Design review of a minibinder against a HigA family antidote protein

The starting design was a 68-residue minibinder that lay against its target, a HigA family addiction module antidote protein, using its second and third helices and the loop between them. All structures here were computer models, and every binding outcome was predicted from them rather than measured.

Target: MRKLKPVTPGELLREEFLIPMGLTQYGLAKEIGVPAQRIGDIVGGKRAITADTDLRLCRFFGLSNGYWLRAQAAYDTEVAEEALAKTLAKIRPWAGVPTHAGSRA

Starting design: SDEEEERAARAKIDRIRELLESGDIAGARAVLKELSEVMRPWAQDMQEDMADFLRVYKEYRELRKRLQ

The predicted pose of the binder on its target:
Amino acid sequence: MRKLKPVTPGELLREEFLIPMGLTQYGLAKEIGVPAQRIGDIVGGKRAITADTDLRLCRFFGLSNGYWLRAQAAYDTEVAEEALAKTLAKIRPWAGVPTHAGSRA
Amino acid sequence: SDEEEERAARAKIDRIRELLESGDIAGARAVLKELSEVMRPWAQDMQEDMADFLRVYKEYRELRKRLQ
């Protein structure tokens, strides 16, 4: 089965918020007081969402603070996990070698 | 709850794939419409497990693309 591309926060913003609500990138930028290029770069996947932008978006859309930061973290983790697979395999987990009976805690 | 939304979305994804395997494109599109009605409110109200939501969202996005 082919691996699906990670979802950027910008894709989520465009596809599930802007398009269904009839909002343009320029209109959103105006409403939340940021440069339009910031929104365009986020939607295009060229720019990470920061706490400043997250708070503005969450206020505007009525979301819990951190919504877009969590989406950004999920994207970054997925991309990094794939890129670092060999490096991570060399790191031994703290509890040493995993045990079958002793993993209770 | 996110668990209920994930279960509902997953069931519809499975149903769409079954219909596609049987060649029922119109049926697949009808269920995709139902899936869209689950996914949008979930995306807009999702508060807790973004990673689980995005795993389901990837499959939904692929089906939308396939059936557009």

The binder's second helix sat against target E16, F17 and P20, and its loop crossed target Y67. Its third helix covered target V7, L12 and A71 and formed salt bridges with target E11, E15, E16 and E78.

Round 1. Y57W enlarged a third-helix tyrosine that touched target V7 and hydrogen-bonded to target E16. The modelled interaction got stronger, and the variant became the incumbent. Tryptophan kept those contacts and reached target E15, so its broader ring probably outweighed the loss of binder R64's salt bridge to target E16.

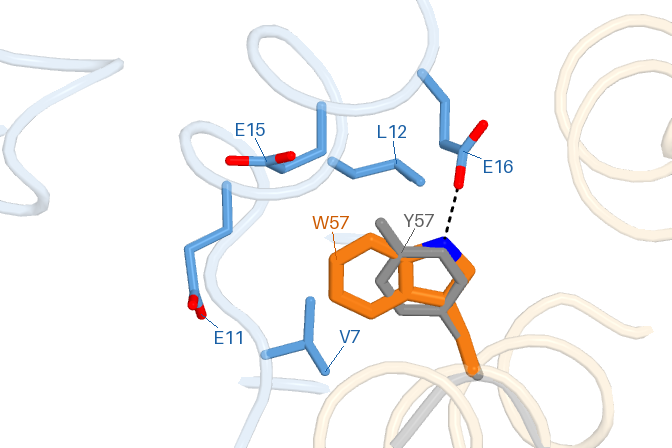
Y57W, with the old side chain gray, the new one orange, and target V7, E11, L12, E15 and E16 blue. These views use one predicted model apiece and draw its polar contacts as dashes; the text counts only contacts that most of the models share.

Round 2. W57N put a small amide in place of the ring lying on target V7, E15 and E16. The predicted effect was strongly negative, and W57 stayed. The binder could not be placed reliably, perhaps because asparagine offered too little packing surface.

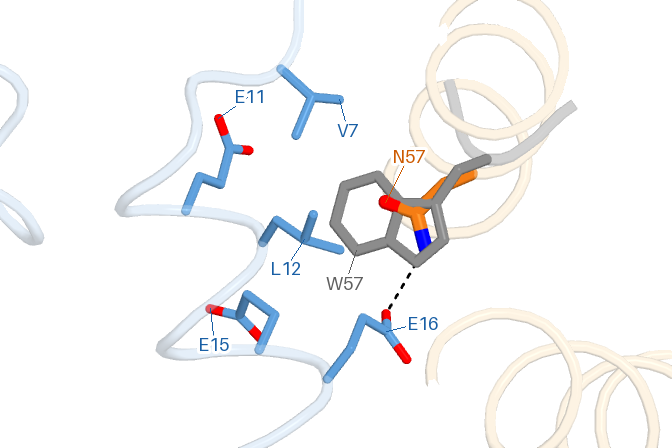
W57N beside target V7, E11, L12, E15 and E16.

Round 3. A43W replaced a second-helix alanine that rested on target E16 and made a backbone hydrogen bond to target Y67. It was predicted to be very harmful and was dropped. No dependable binding arrangement emerged, suggesting that tryptophan did not fit there.

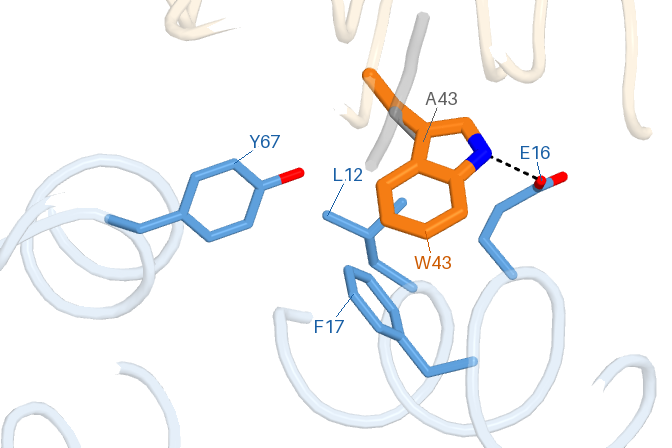
A43W near target L12, E16, F17 and Y67.

Round 4. D49L/E62K/R64K/R66M changed a loop residue with no steady contact and third-helix residues near target L4, E15 and R2, respectively. The set was expected to hurt badly and was discarded. The binder's position became uncertain, and no single substitution could be blamed.

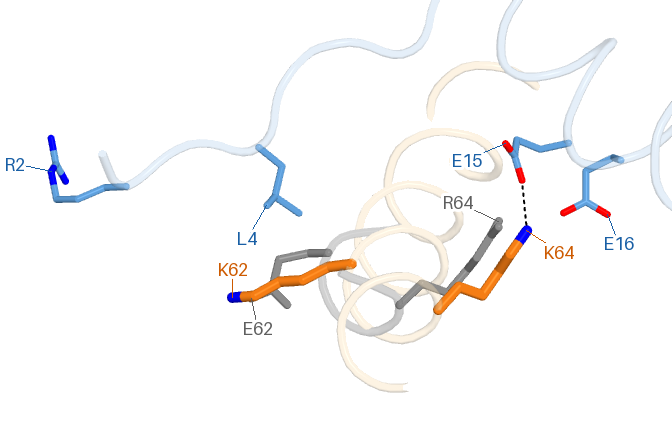
R64K and E62K with target R2, L4, E15 and E16.

Round 5. K65E reversed the charge of a third-helix residue that had no lasting contact with the target. It was predicted to be beneficial and was carried forward. Glutamate made no steady contact either, so the contacts did not explain the gain.

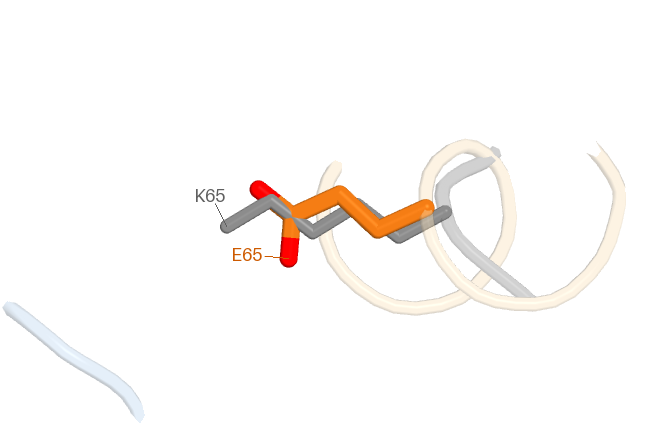
K65E, with no target residue close enough to draw.

Round 6. Q44W/D45N altered the second helix, where Q44 touched target F17 and hydrogen-bonded to the backbone of target E16, while D45 had no regular partner. The predicted effect was positive, and both joined the incumbent. W44 kept those contacts and added target M21 and F61, and binder E62 gained a salt bridge to target R2. Covering the hydrophobic patch was the likeliest benefit, though neither substitution was tested alone.

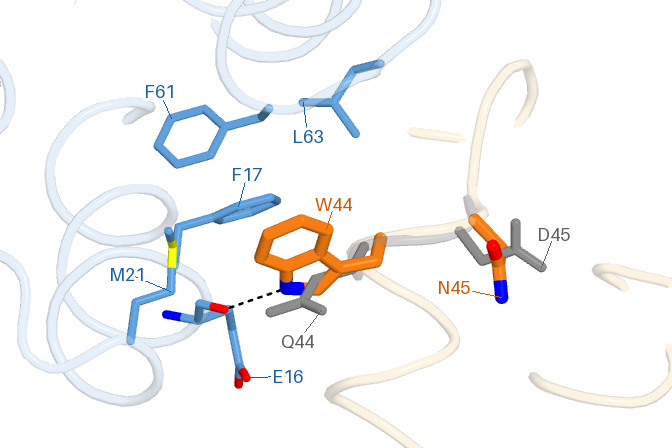
Q44W and D45N with target E16, F17, M21, F61 and L63.

Round 7. L54K/E62R put positive charges into the third helix, where L54 lay on target V7 and A71, and E62 touched target L4 and paired with target R2. The modelled interaction got much weaker, and the incumbent stood. K54 hydrogen-bonded to the backbones of target V7 and A71, but probably paid for burying a charge. R62 may also have been repelled by nearby target R2.

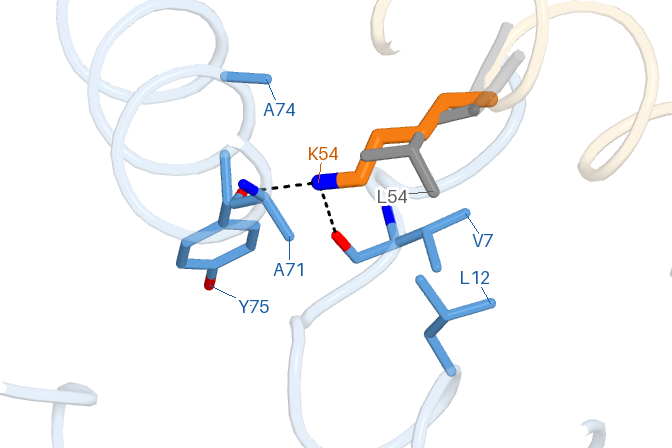
L54K among target V7, L12, A71, A74 and Y75.

Round 8. Q47F/F53V/R61V/E62K spanned the loop and third helix. Q47 had contacted target S64 and R70, F53 target L12, R61 target K5 and E11, and E62 target R2 and L4. The combination was predicted to be highly deleterious and was not kept. It gave no trustworthy complex, plausibly because packing and charge pairing were disturbed together.

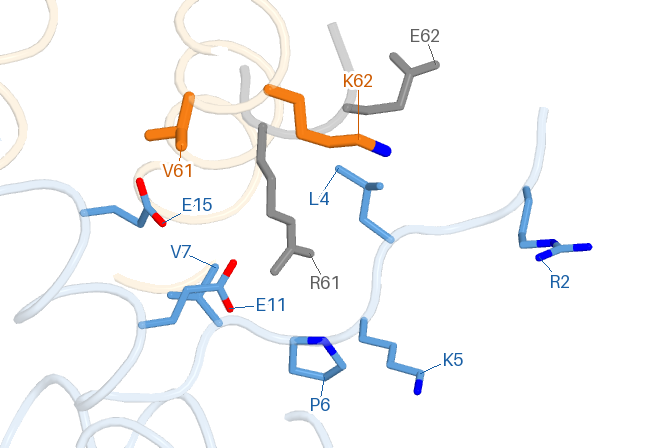
R61V and E62K with target R2, L4, K5, E11 and their neighbors.

Round 9. R61H exchanged the third-helix arginine that formed a salt bridge with target E11 and hydrogen-bonded to the backbone of target K5. It was expected to hurt, so R61 remained. Histidine lost both links and leaned on target E15, presumably being too short and too weakly charged to replace arginine.

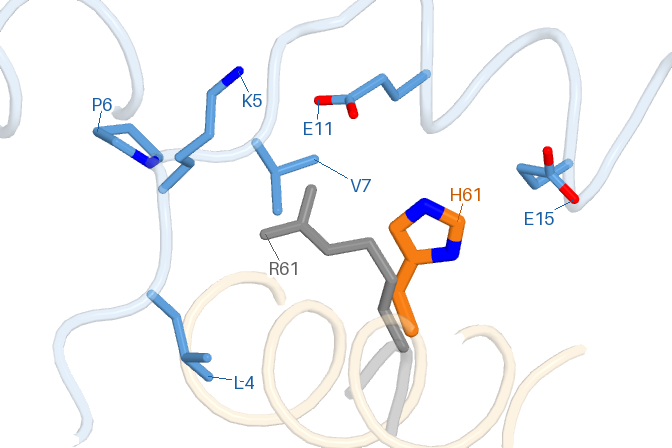
R61H beside target L4, K5, P6, V7, E11 and E15.

Round 10. R40V/M46F/M50W/K58Q ran across both helices and the loop. R40 had contacted target E16 and P20, M46 target Y67, M50 target Y67, R70 and A71, and K58 target L4, V7 and E78. The predicted effect was sharply negative, and the set was discarded. W50 reached target L12, but F46 only grazed target Y67. V40 lost the salt bridge to target E16, and Q58 reduced the one with target E78 to a hydrogen bond. Lost charge pairs or crowding could have been responsible.

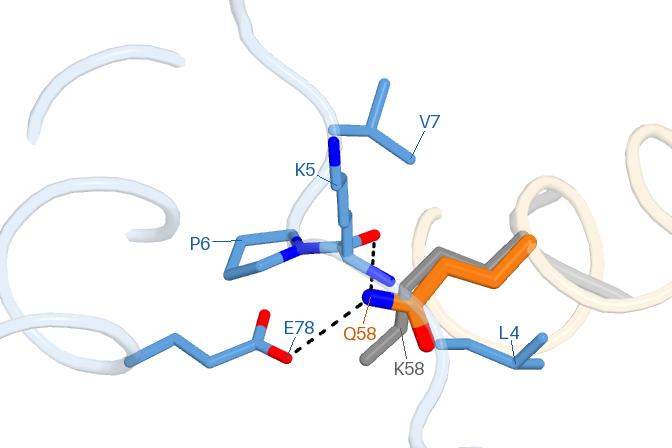
K58Q with target L4, K5, P6, V7 and E78.

Round 11. K58L/Y60Q/E62D/R64K changed the third helix's salt-bridge partners for target E78, R2 and E15, plus a tyrosine that brushed target E16. The modelled interaction became far weaker, leaving the incumbent in place. Without a credible pose the cause stayed unclear, although leucine could not have preserved the bridge to target E78.

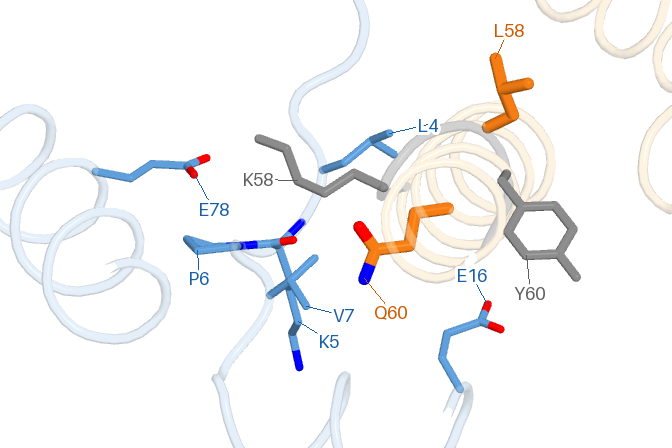
K58L and Y60Q, laid onto the earlier design's pose, near target L4, V7, E16 and E78.

Round 12. M46W enlarged the loop methionine resting on target Y67. It was predicted to be harmful and was left out. Tryptophan touched both Y67 and R70 of the target, but binder L54 came off target A71, suggesting that the bulk disturbed neighboring packing.

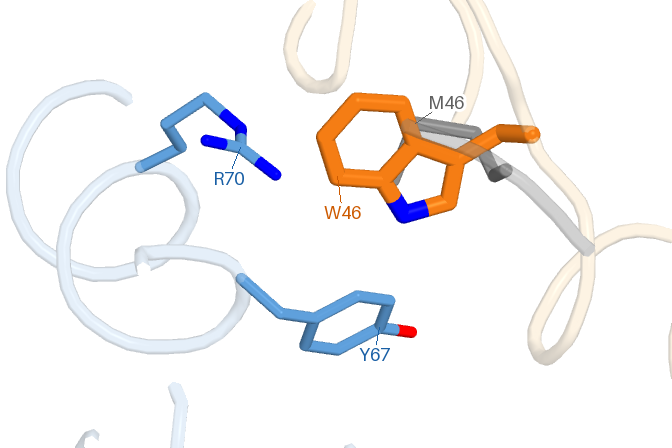
M46W against target Y67 and R70.

Round 13. Q47Y/W57R replaced the loop glutamine at target S64 and R70 and the tryptophan spanning target V7, E11, E15 and E16. The pair was expected to hurt greatly and was dropped. Y47 kept the glutamine's contacts, and R57 formed salt bridges with target E11 and E16, but binder R40, L54 and K58 each lost contact with part of the target. The new charge pairs apparently could not replace the ring, though Q47Y may have contributed.

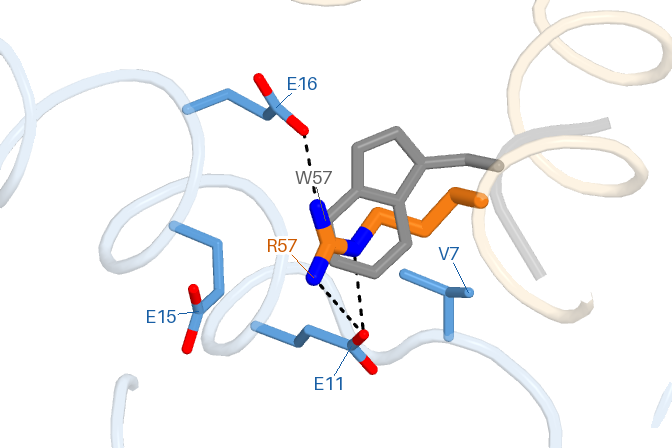
W57R with target V7, E11, E15 and E16.

Round 14. A43R/M50R/R55K/E59S changed the alanine at target E16 and Y67, the methionine on target Y67, R70 and A71, and third-helix residues that skimmed target A105 and L4. The predicted effect was heavily negative, and none was kept. R43 paired with target E16 while binder R40 lost its contacts. R50 left target Y67 and A71 and sat beside the like-charged target R70, a plausible penalty.

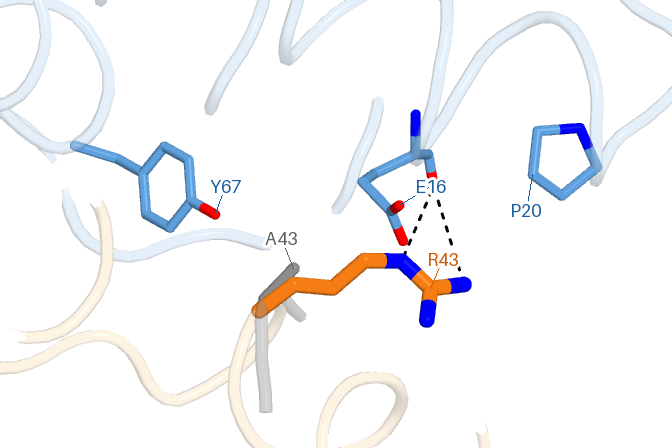
A43R near target E16, P20 and Y67.

Round 15. R64K swapped the third-helix arginine paired with target E15. It was predicted to be roughly neutral, and the incumbent kept R64. Lysine preserved the salt bridge, suggesting that either positive side chain served and that R64K alone did not explain rounds 4 and 11.

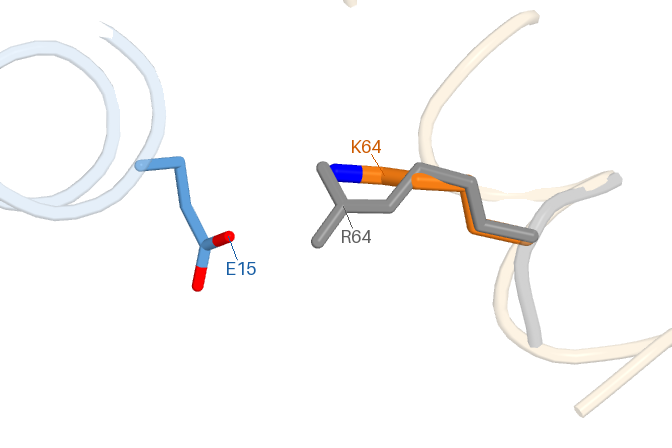
R64K beside target E15.

Round 16. P41D/M46L/Q47E/E48D altered the second helix and loop. M46 had touched target Y67 and Q47 target S64 and R70, while the others had no steady partners. The set was predicted to be helpful and entered the incumbent. L46 stayed on target Y67, E47 only brushed target R70, and neither aspartate made lasting contact. Binder E62 also lost its bridge to target R2, while binder R66 no longer sat near that like charge. The contacts gave no clear reason for the gain.

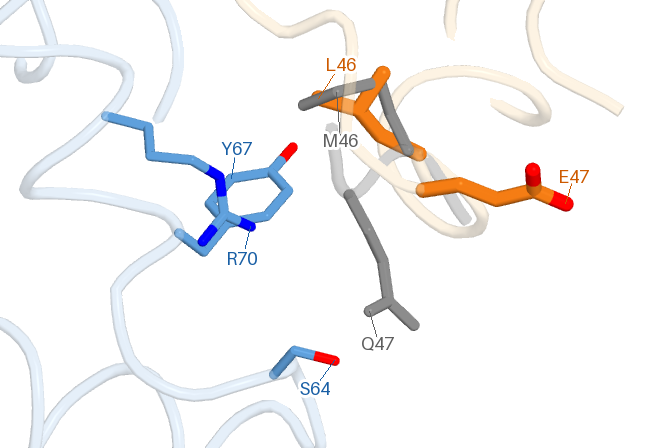
Q47E and M46L with target S64, Y67 and R70.

Round 17. A51Q lengthened a third-helix alanine that scarcely reached target A74. It was predicted to be harmless but brought no clear gain, so A51 stayed. Glutamine settled against target A74, a contact that apparently added little.

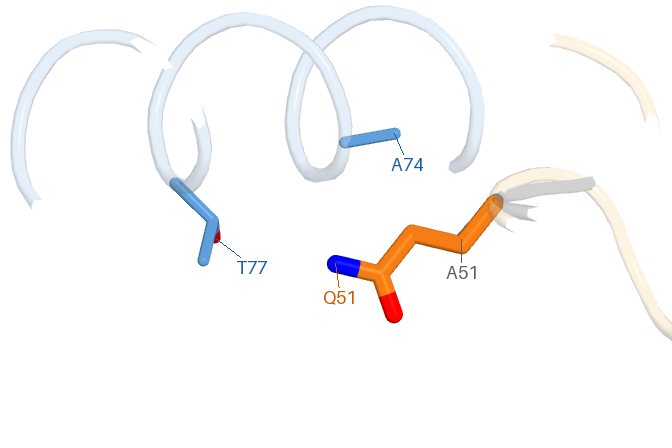
A51Q near target A74 and T77.

The best design came from round 16 and carried P41D/Q44W/D45N/M46L/Q47E/E48D/Y57W/K65E. Its modelled interaction was far stronger than that of the starting design, and its interface was predicted with confidence.

Final design: SDEEEERAARAKIDRIRELLESGDIAGARAVLKELSEVMRDWAWNLEDDMADFLRVWKEYRELRERLQ

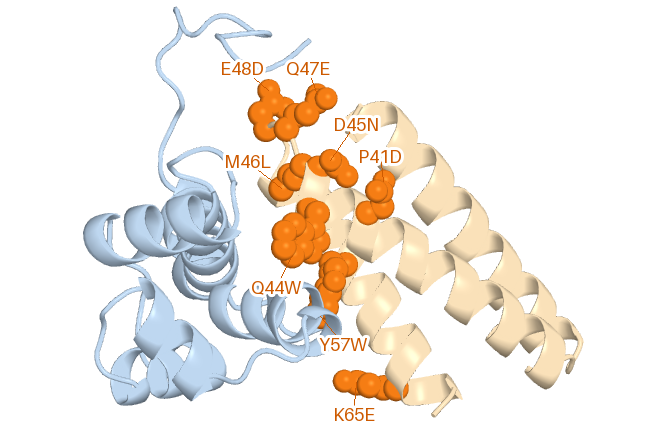
The final complex, with the target pale blue, the binder pale orange, and side chains that differ from the start as orange spheres.

Overall, the predictions favored tryptophan at binder position 57, across target V7, E11, E15 and E16, and probably at 44, on target F17, M21 and F61. Between them, they favored a small residue at binder 43 and hydrophobic side chains at 46, 50, 53 and 54, covering target V7, L12, Y67 and A71. Around this core, the preferred design kept positive charges facing the target's glutamates: binder R40 with E16, K58 with E78, R61 with E11, and R64 with E15, where lysine also served.

The predictions disfavored tryptophan at binder 43 or 46, asparagine at 57 and histidine at 61. Combined substitutions also argued, less directly, against positive charge at binder 43, 50, 54, 57 and 62. New hydrogen bonds and salt bridges did not rescue variants that put charge into the packed core.